# Sequence substitutions in a nanobody against a LytR/AlgR family response regulator

The target is a LytR/AlgR family response regulator protein from Bacteroidales, possibly a single domain of it.

Target sequence: MKWFELLQQPQEEIESIFVKSDYKLIQVELKNILYIEGLKDYIKIYEENSPKPILSLMSMKSIEELLPASRFIRVHRSYIVQKDKIRIIDRGRIVFGKNYIPVSDSYKQIFQDFLNKRS

Starting nanobody, numbered sequentially along the chain: QVQLVESGGGLVQAGGSLRLSCAASRRISDFPSVAWFRQAPGKEREFVAKILFASGSTTYGDSVKGRFTISRDNAEYLVYLQMDSLKPEDTAVYYCAARGVVLVNGFNVKKDYWGQGTQVTVSS

Co-folded model of the target and the binder:
Amino acid sequence: MKWFELLQQPQEEIESIFVKSDYKLIQVELKNILYIEGLKDYIKIYEENSPKPILSLMSMKSIEELLPASRFIRVHRSYIVQKDKIRIIDRGRIVFGKNYIPVSDSYKQIFQDFLNKRS
Amino acid sequence: QVQLVESGGGLVQAGGSLRLSCAASRRISDFPSVAWFRQAPGKEREFVAKILFASGSTTYGDSVKGRFTISRDNAEYLVYLQMDSLKPEDTAVYYCAARGVVLVNGFNVKKDYWGQGTQVTVSS
């Protein structure tokens, strides 16, 4: 593959991604995402103001490779959260309504670094 | 759009160390990841190391694992490649690339932005 020969184009900030859900491609606007949960063979994408998550057959690593790190942080092997949607942290957990998202030891440093930049 | 410039290359004796820098014209965390690649004369480009910024996860090519370390600065404008225990086989032009994502006809398409490269020469 000729990596040096790819034409550069103006790159705007990505605002949405497509994920495969129930054999369909669904456009997911990044601004609506609260967090992403990994389960065995699929992920659940939880959106603001939506009672049902979007289910997609893909790995946490795969979705992480689509998301800008300026807006998303992985806090657990099973959780990626949108930084700007974090409003409450209670006893080391990120709170989304009635749902508590753990920050595991392996991700504590990157999460602490994120908090330090915001304080 | 982003411009990447590699630096820190040069001539070094086998067993020595060298640190490469990849300077970006915008914050590198605006991208999912940055990777280092290298290409020696007459060979195909080889993956060296990658860092995923959301998790901090790093991945290394088998030929450099244990000897090279990829990292980033706190301001997120620089990515480093620390190269220790250098061998003549590490001689190559080293490139950094930032991976973006664009939407093309309803698909997520990866789009890489490359630096110009920096020469590393390891003498025996």

All structures and substitution effects described here are computed predictions, not measurements.

## Trial 1: L52R

The starting nanobody is the first template, the design against which a variant is compared. Its CDR2 residue Leu52 rests against target Glu64. The predicted binding outlook for L52R is strongly negative, and no reliable complex emerges. Although arginine could pair with glutamate, its long, charged side chain may fit poorly here.

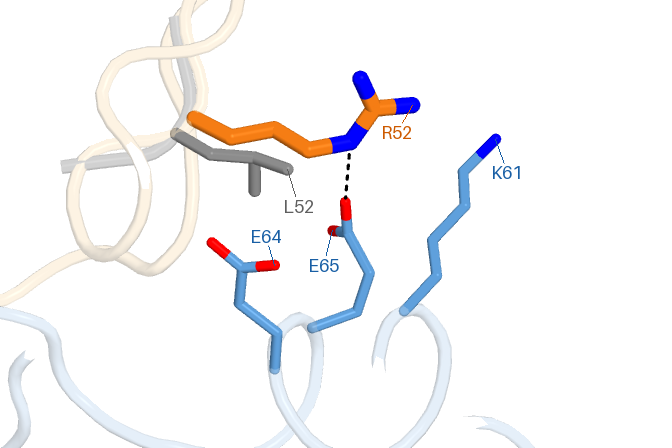
L52R near target Lys61, Glu64 and Glu65, with the old side chain in gray, the new one in orange and target residues in blue. The close-ups each come from a single predicted structure, whose polar contacts are dashed; the discussion ignores those that don't recur across predictions.

## Trial 2: P32Y

Binder Pro32, in CDR1, lies against target Glu65. P32Y greatly worsens predicted binding and leaves the docking uncertain. Tyrosine probably crowds the end of this target helix, and it also removes proline's restraint on the binder loop.

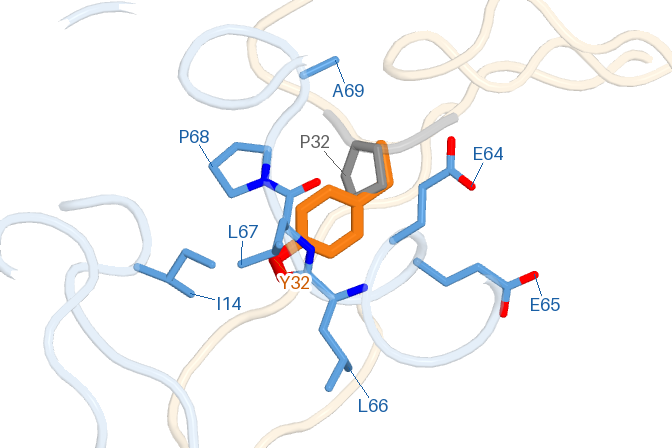
P32Y with target Ile14 and the stretch from Glu64 to Ala69.

## Trial 3: F53I

Binder Phe53, in CDR2, only grazes target Ala69 and Ile110. Predicted affinity after F53I stands far below that of the template, with no dependable binding geometry. Such light contacts do not explain the loss, though isoleucine's branching next to the backbone may disturb the loop.

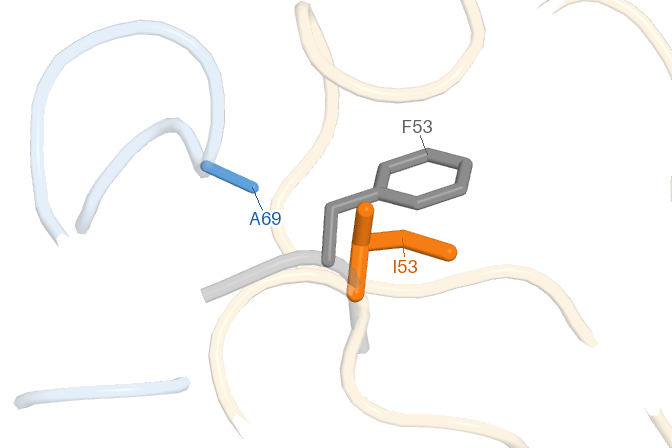
F53I beside target Ala69.

## Trial 4: D30F

Binder Asp30, in CDR1, makes marginal contact with target Pro68 and Ser70. With D30F, the complex is expected to form less readily, and its arrangement is unresolved. A large hydrophobic ring may suit this loop edge less well than a short polar group.

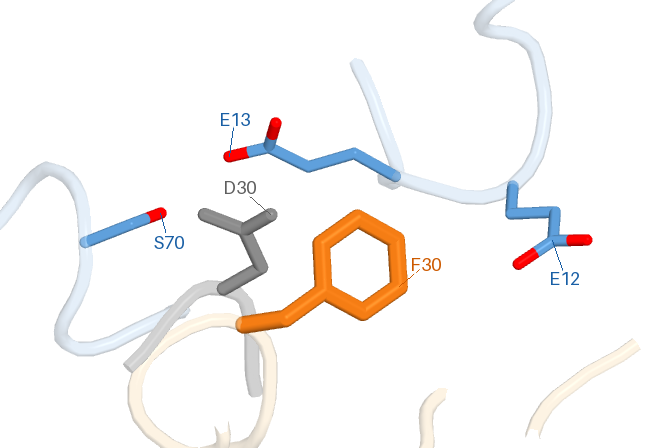
D30F near target Glu12, Glu13 and Ser70.

## Trial 5: D30Y/S55T

This trial replaces binder Asp30, at the edge of target Pro68 and Ser70, together with Ser55. That CDR2 serine hydrogen-bonds to target Glu64 through both backbone and side chain and leans on Arg74. D30Y/S55T is predicted to be highly unfavorable for binding, and yields no trustworthy complex. An aromatic residue at 30 again accompanies a loss, but threonine's extra methyl could also upset the bonds to Glu64.

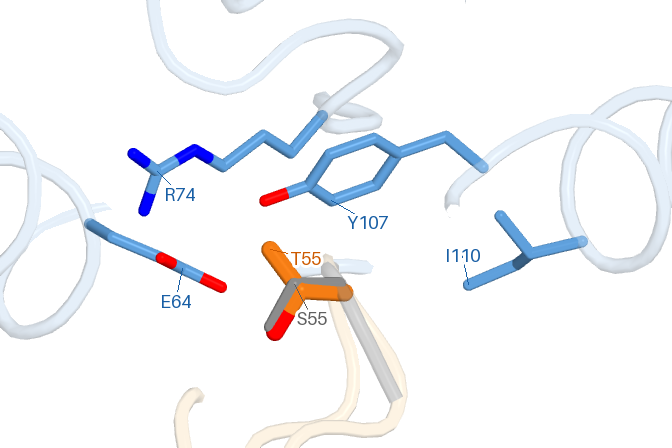
S55T, laid onto the earlier design's pose, with target Glu64, Arg74, Tyr107 and Ile110.

## Trial 6: R26E/K110V

Binder Arg26, in CDR1, brushes target Gln11, while Lys110, in CDR3, forms a salt bridge with target Glu65. Introducing R26E/K110V brings a steep decline in predicted binding, without a settled docking. Both substitutions make the binder more negative against a glutamate-rich surface, and valine cannot form the salt bridge. Their separate effects are unknown.

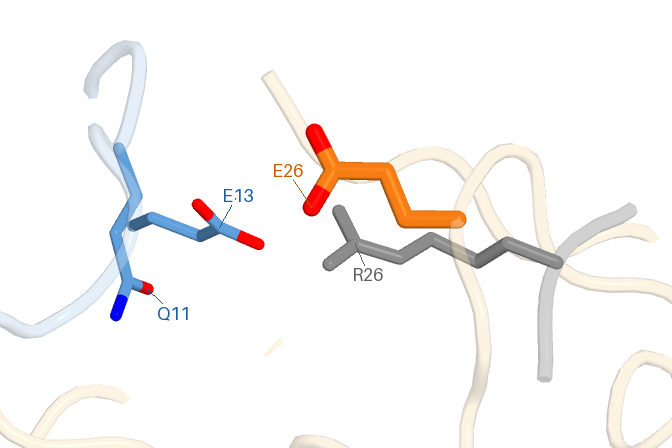
R26E near target Gln11 and Glu13.

## Trial 7: N108I

Binder Asn108, in CDR3, contacts target Ile17 and hydrogen-bonds to the backbone of Phe18. The computed outlook for N108I is strongly negative, and the binder cannot be placed reliably. Isoleucine has no amide to offer the target strand, so a backbone group there may lose its partner.

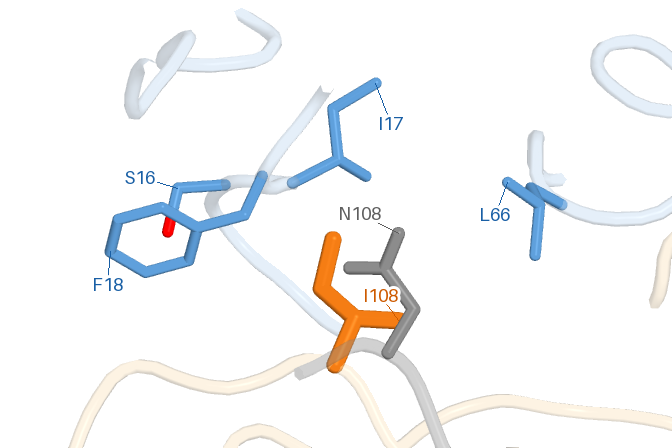
N108I with target Ser16, Ile17, Phe18 and Leu66.

## Trial 8: L52Y

This trial returns to binder Leu52 and its contact with target Glu64. L52Y sharply weakens predicted binding, leaving no credible complex. Arginine and tyrosine are both longer and more polar than leucine, which suggests that the space against this helix suits a compact aliphatic group.

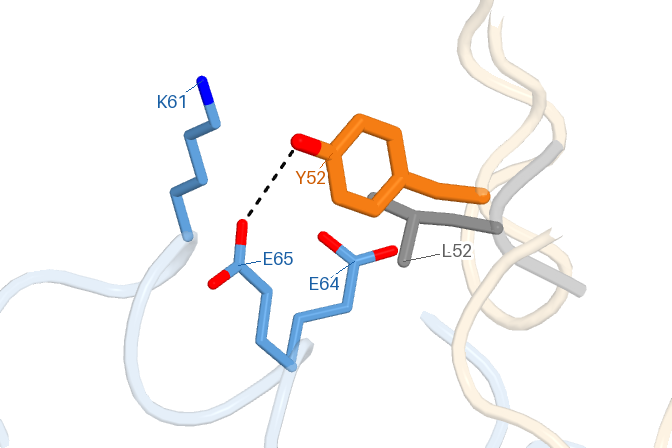
L52Y beside target Lys61, Glu64 and Glu65.

## Trial 9: S29F/V101L

Binder Ser29, in CDR1, sits against target Ala69 and forms backbone-to-backbone hydrogen bonds with Ala69 and Ser70. Val101, in CDR3, makes hydrophobic contact with target Ile14 and Leu66. Modelled affinity after S29F/V101L falls far below that of the template, and the docking is uncertain. Leucine may overfill the valine site, whereas backbone bonds at 29 need not depend on the side chain. Neither substitution is tested alone.

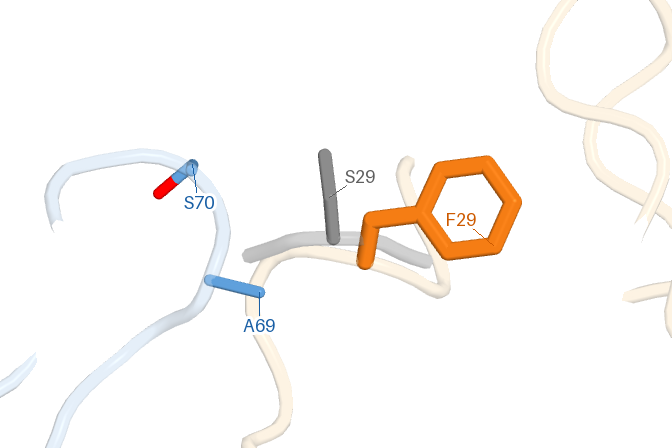
S29F next to target Ala69 and Ser70.

## Trial 10: G106W

Binder Gly106, in CDR3, just reaches target Phe18 and Leu25. With G106W, the complex is predicted to form more readily, and this variant becomes the template. Trp106 now lies against Phe18. An aromatic side chain probably covers hydrophobic surface on the target strand that glycine leaves exposed.

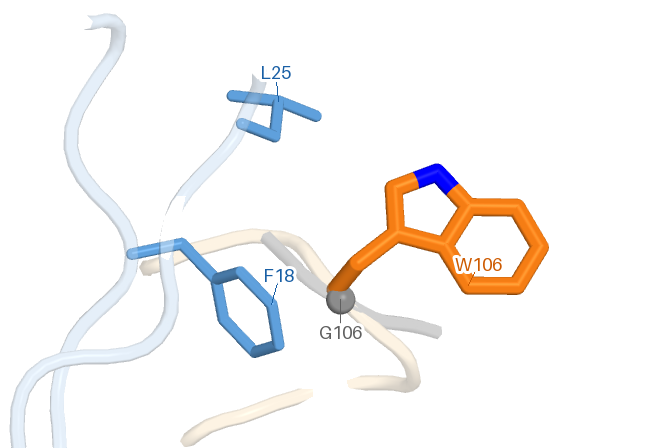
G106W with target Phe18 and Leu25.

## Trial 11: W106F/N108P

In the new template, binder Trp106 contacts target Phe18, while Asn108 touches Ile17 and Leu66 and hydrogen-bonds to the Phe18 backbone. W106F/N108P is predicted to be very unfavorable for binding, with no reliable complex. Phenylalanine preserves an aromatic ring, but proline removes the amide and constrains the loop. Given the result for N108I, position 108 is the likelier cause, though it is not isolated here.

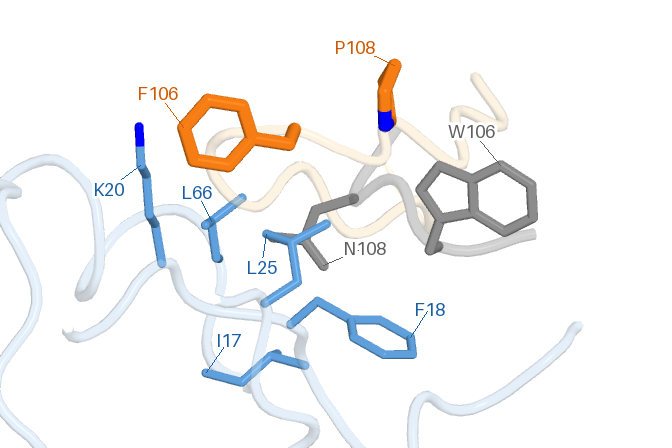
W106F/N108P with target Ile17, Phe18, Lys20, Leu25 and Leu66.

## Trial 12: K111S

Binder Lys111, in CDR3, has no persistent contact with the target. Introducing K111S produces a large decline in expected binding and an unresolved docking. The contacts offer no explanation, although the lysine might support the loop's shape or contribute attraction to the acidic target surface.

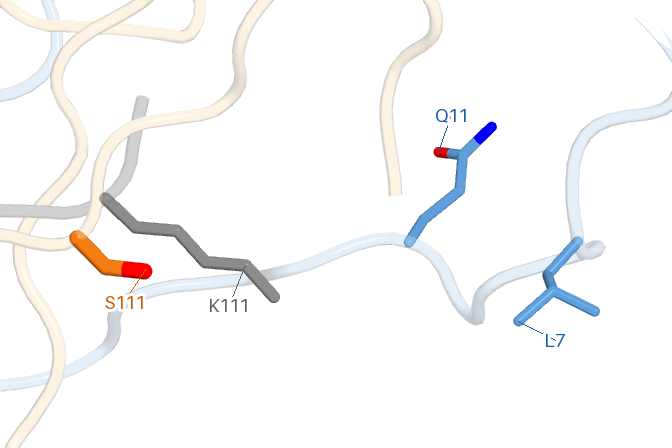
K111S near target Leu7 and Gln11.

## Trial 13: F53L/L103V

Binder Phe53 lightly touches target Ala69 and Ile110, and Leu103, in CDR3, rests on target Ser16 and Phe18. The predicted outlook for F53L/L103V is positive, and the variant becomes the template. Leu53 keeps the same faint contacts, Val103 retains Phe18 but loses Ser16, and binder Ala54 gains contact with target Ala69.

The smaller side chains may let the loops settle closer, though neither can be credited alone. Unlike isoleucine, leucine shares phenylalanine's unbranched first side-chain carbon, which may explain why it is accommodated at 53.

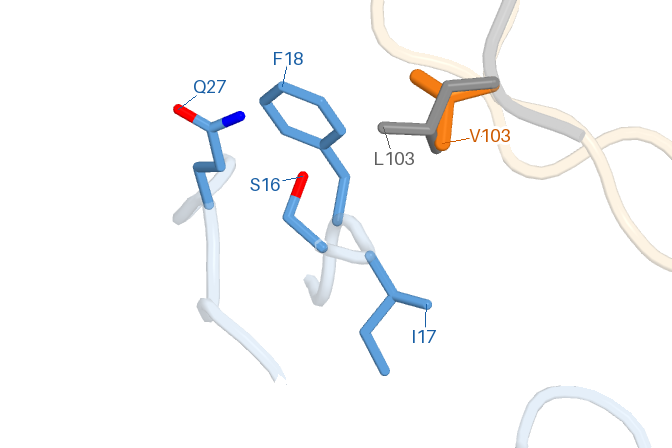
L103V with target Ser16, Ile17, Phe18 and Gln27.

## Trial 14: P32F/A54Y

Binder Pro32 now nestles against target Glu65, Leu66 and Leu67. Ala54, in CDR2, contacts target Glu64 and Ala69 and forms a backbone-to-backbone hydrogen bond with Arg74. P32F/A54Y greatly worsens predicted binding, and no dependable complex results. Both substitutions put large rings where small residues approach the target closely. Crowding at 32 would agree with P32Y, so the separate cost of A54Y is unknown.

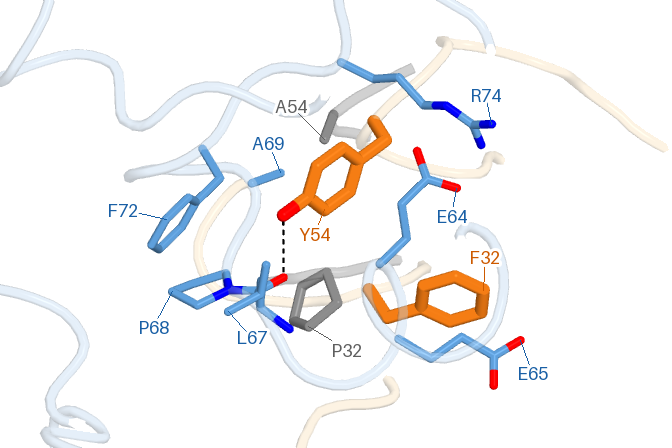
P32F/A54Y with target Glu64, Glu65, Leu67, Pro68, Ala69, Phe72 and Arg74.

## Trial 15: G100T

Binder Gly100, in CDR3, makes no lasting target contact. Predicted affinity after G100T stands below that of the template, so glycine is retained. Thr100 skims target Glu12 and Ile14, and binder Trp106 gains contact with target Leu25. These additions do not account for the decline, which may reflect a loop conformation that favors glycine.

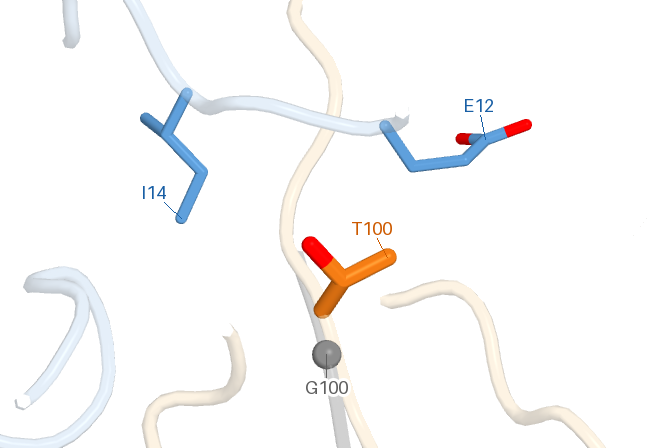
G100T beside target Glu12 and Ile14.

## Trial 16: S29Y/W106F

Binder Ser29 touches target Ala69 and bonds through its backbone to Ala69 and Ser70, while Trp106 lies against target Phe18. With S29Y/W106F, the complex is expected to form more readily, and both substitutions are kept. Tyr29 preserves the backbone bonds and also rests against Ser70, while Phe106 maintains the Phe18 contact. Elsewhere, binder Asp30 gains a hydrogen bond to target Ser70, framework Arg72 meets target Ile110, and framework Glu76 forms a salt bridge with target Lys83.

The gain may come from closer seating of CDR1 and the neighboring framework, but cannot be assigned to either substitution. That rings are accommodated at both positions points toward V101L and N108P as the liabilities in trials 9 and 11.

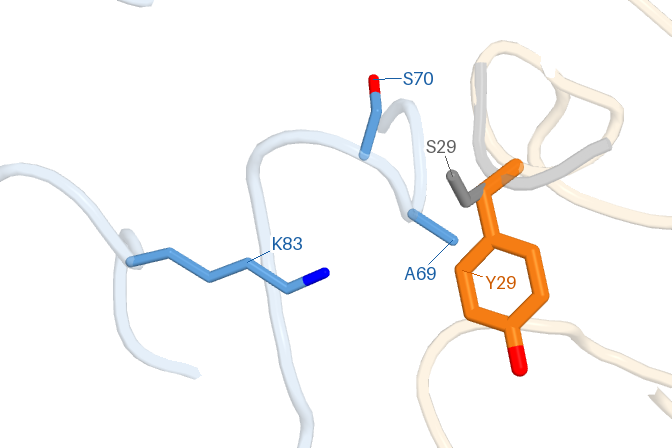
S29Y with target Ala69, Ser70 and Lys83.

## Final design and target preferences

The best design is the trial 16 variant, which differs from the start by S29Y/F53L/L103V/G106F. Its interface is modelled with confidence, and its predicted binding is far better than that of the starting nanobody.

Final sequence: QVQLVESGGGLVQAGGSLRLSCAASRRIYDFPSVAWFRQAPGKEREFVAKILLASGSTTYGDSVKGRFTISRDNAEYLVYLQMDSLKPEDTAVYYCAARGVVVVNFFNVKKDYWGQGTQVTVSS

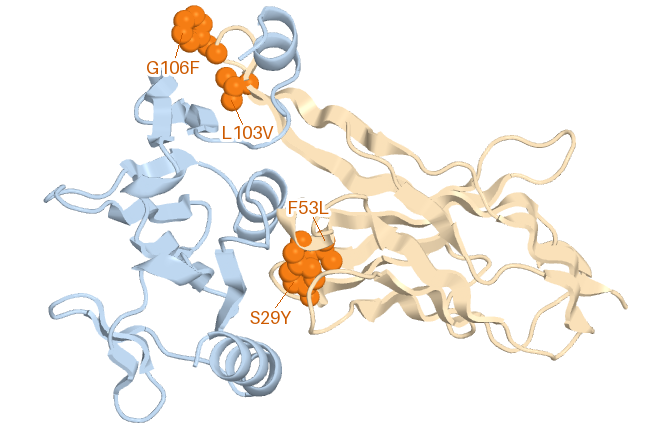
The final complex, with the target in pale blue, the binder in pale orange and side chains that differ from the start as orange spheres.

Around target Phe18, the predictions favor an aromatic residue at binder position 106, the only gain traced to a single substitution. Valine at 103 shares this hydrophobic patch, Asn108 supplies an amide to the strand's backbone, and Val101 covers target Ile14 and Leu66.

Along the target helix bearing Glu64 and Glu65, they favor compact binder residues: Pro32, Leu52, Ala54 and hydrogen-bonding Ser55. At the Ala69–Ser70 loop, binder position 29 provides backbone bonds and accommodates tyrosine, with polar Asp30 beside it. Modelled salt bridges join binder Arg26 to target Glu13, binder Lys50 to target Glu65, and binder Glu76 to target Lys83 and Lys117.

The predictions argue against aromatic rings at binder positions 30 and 32, longer side chains at 52, isoleucine at 53, loss of the Asn108 amide and removal of positive charge. They also favor keeping binder Gly100 and Lys111, which appear to matter despite lacking steady contact with the target.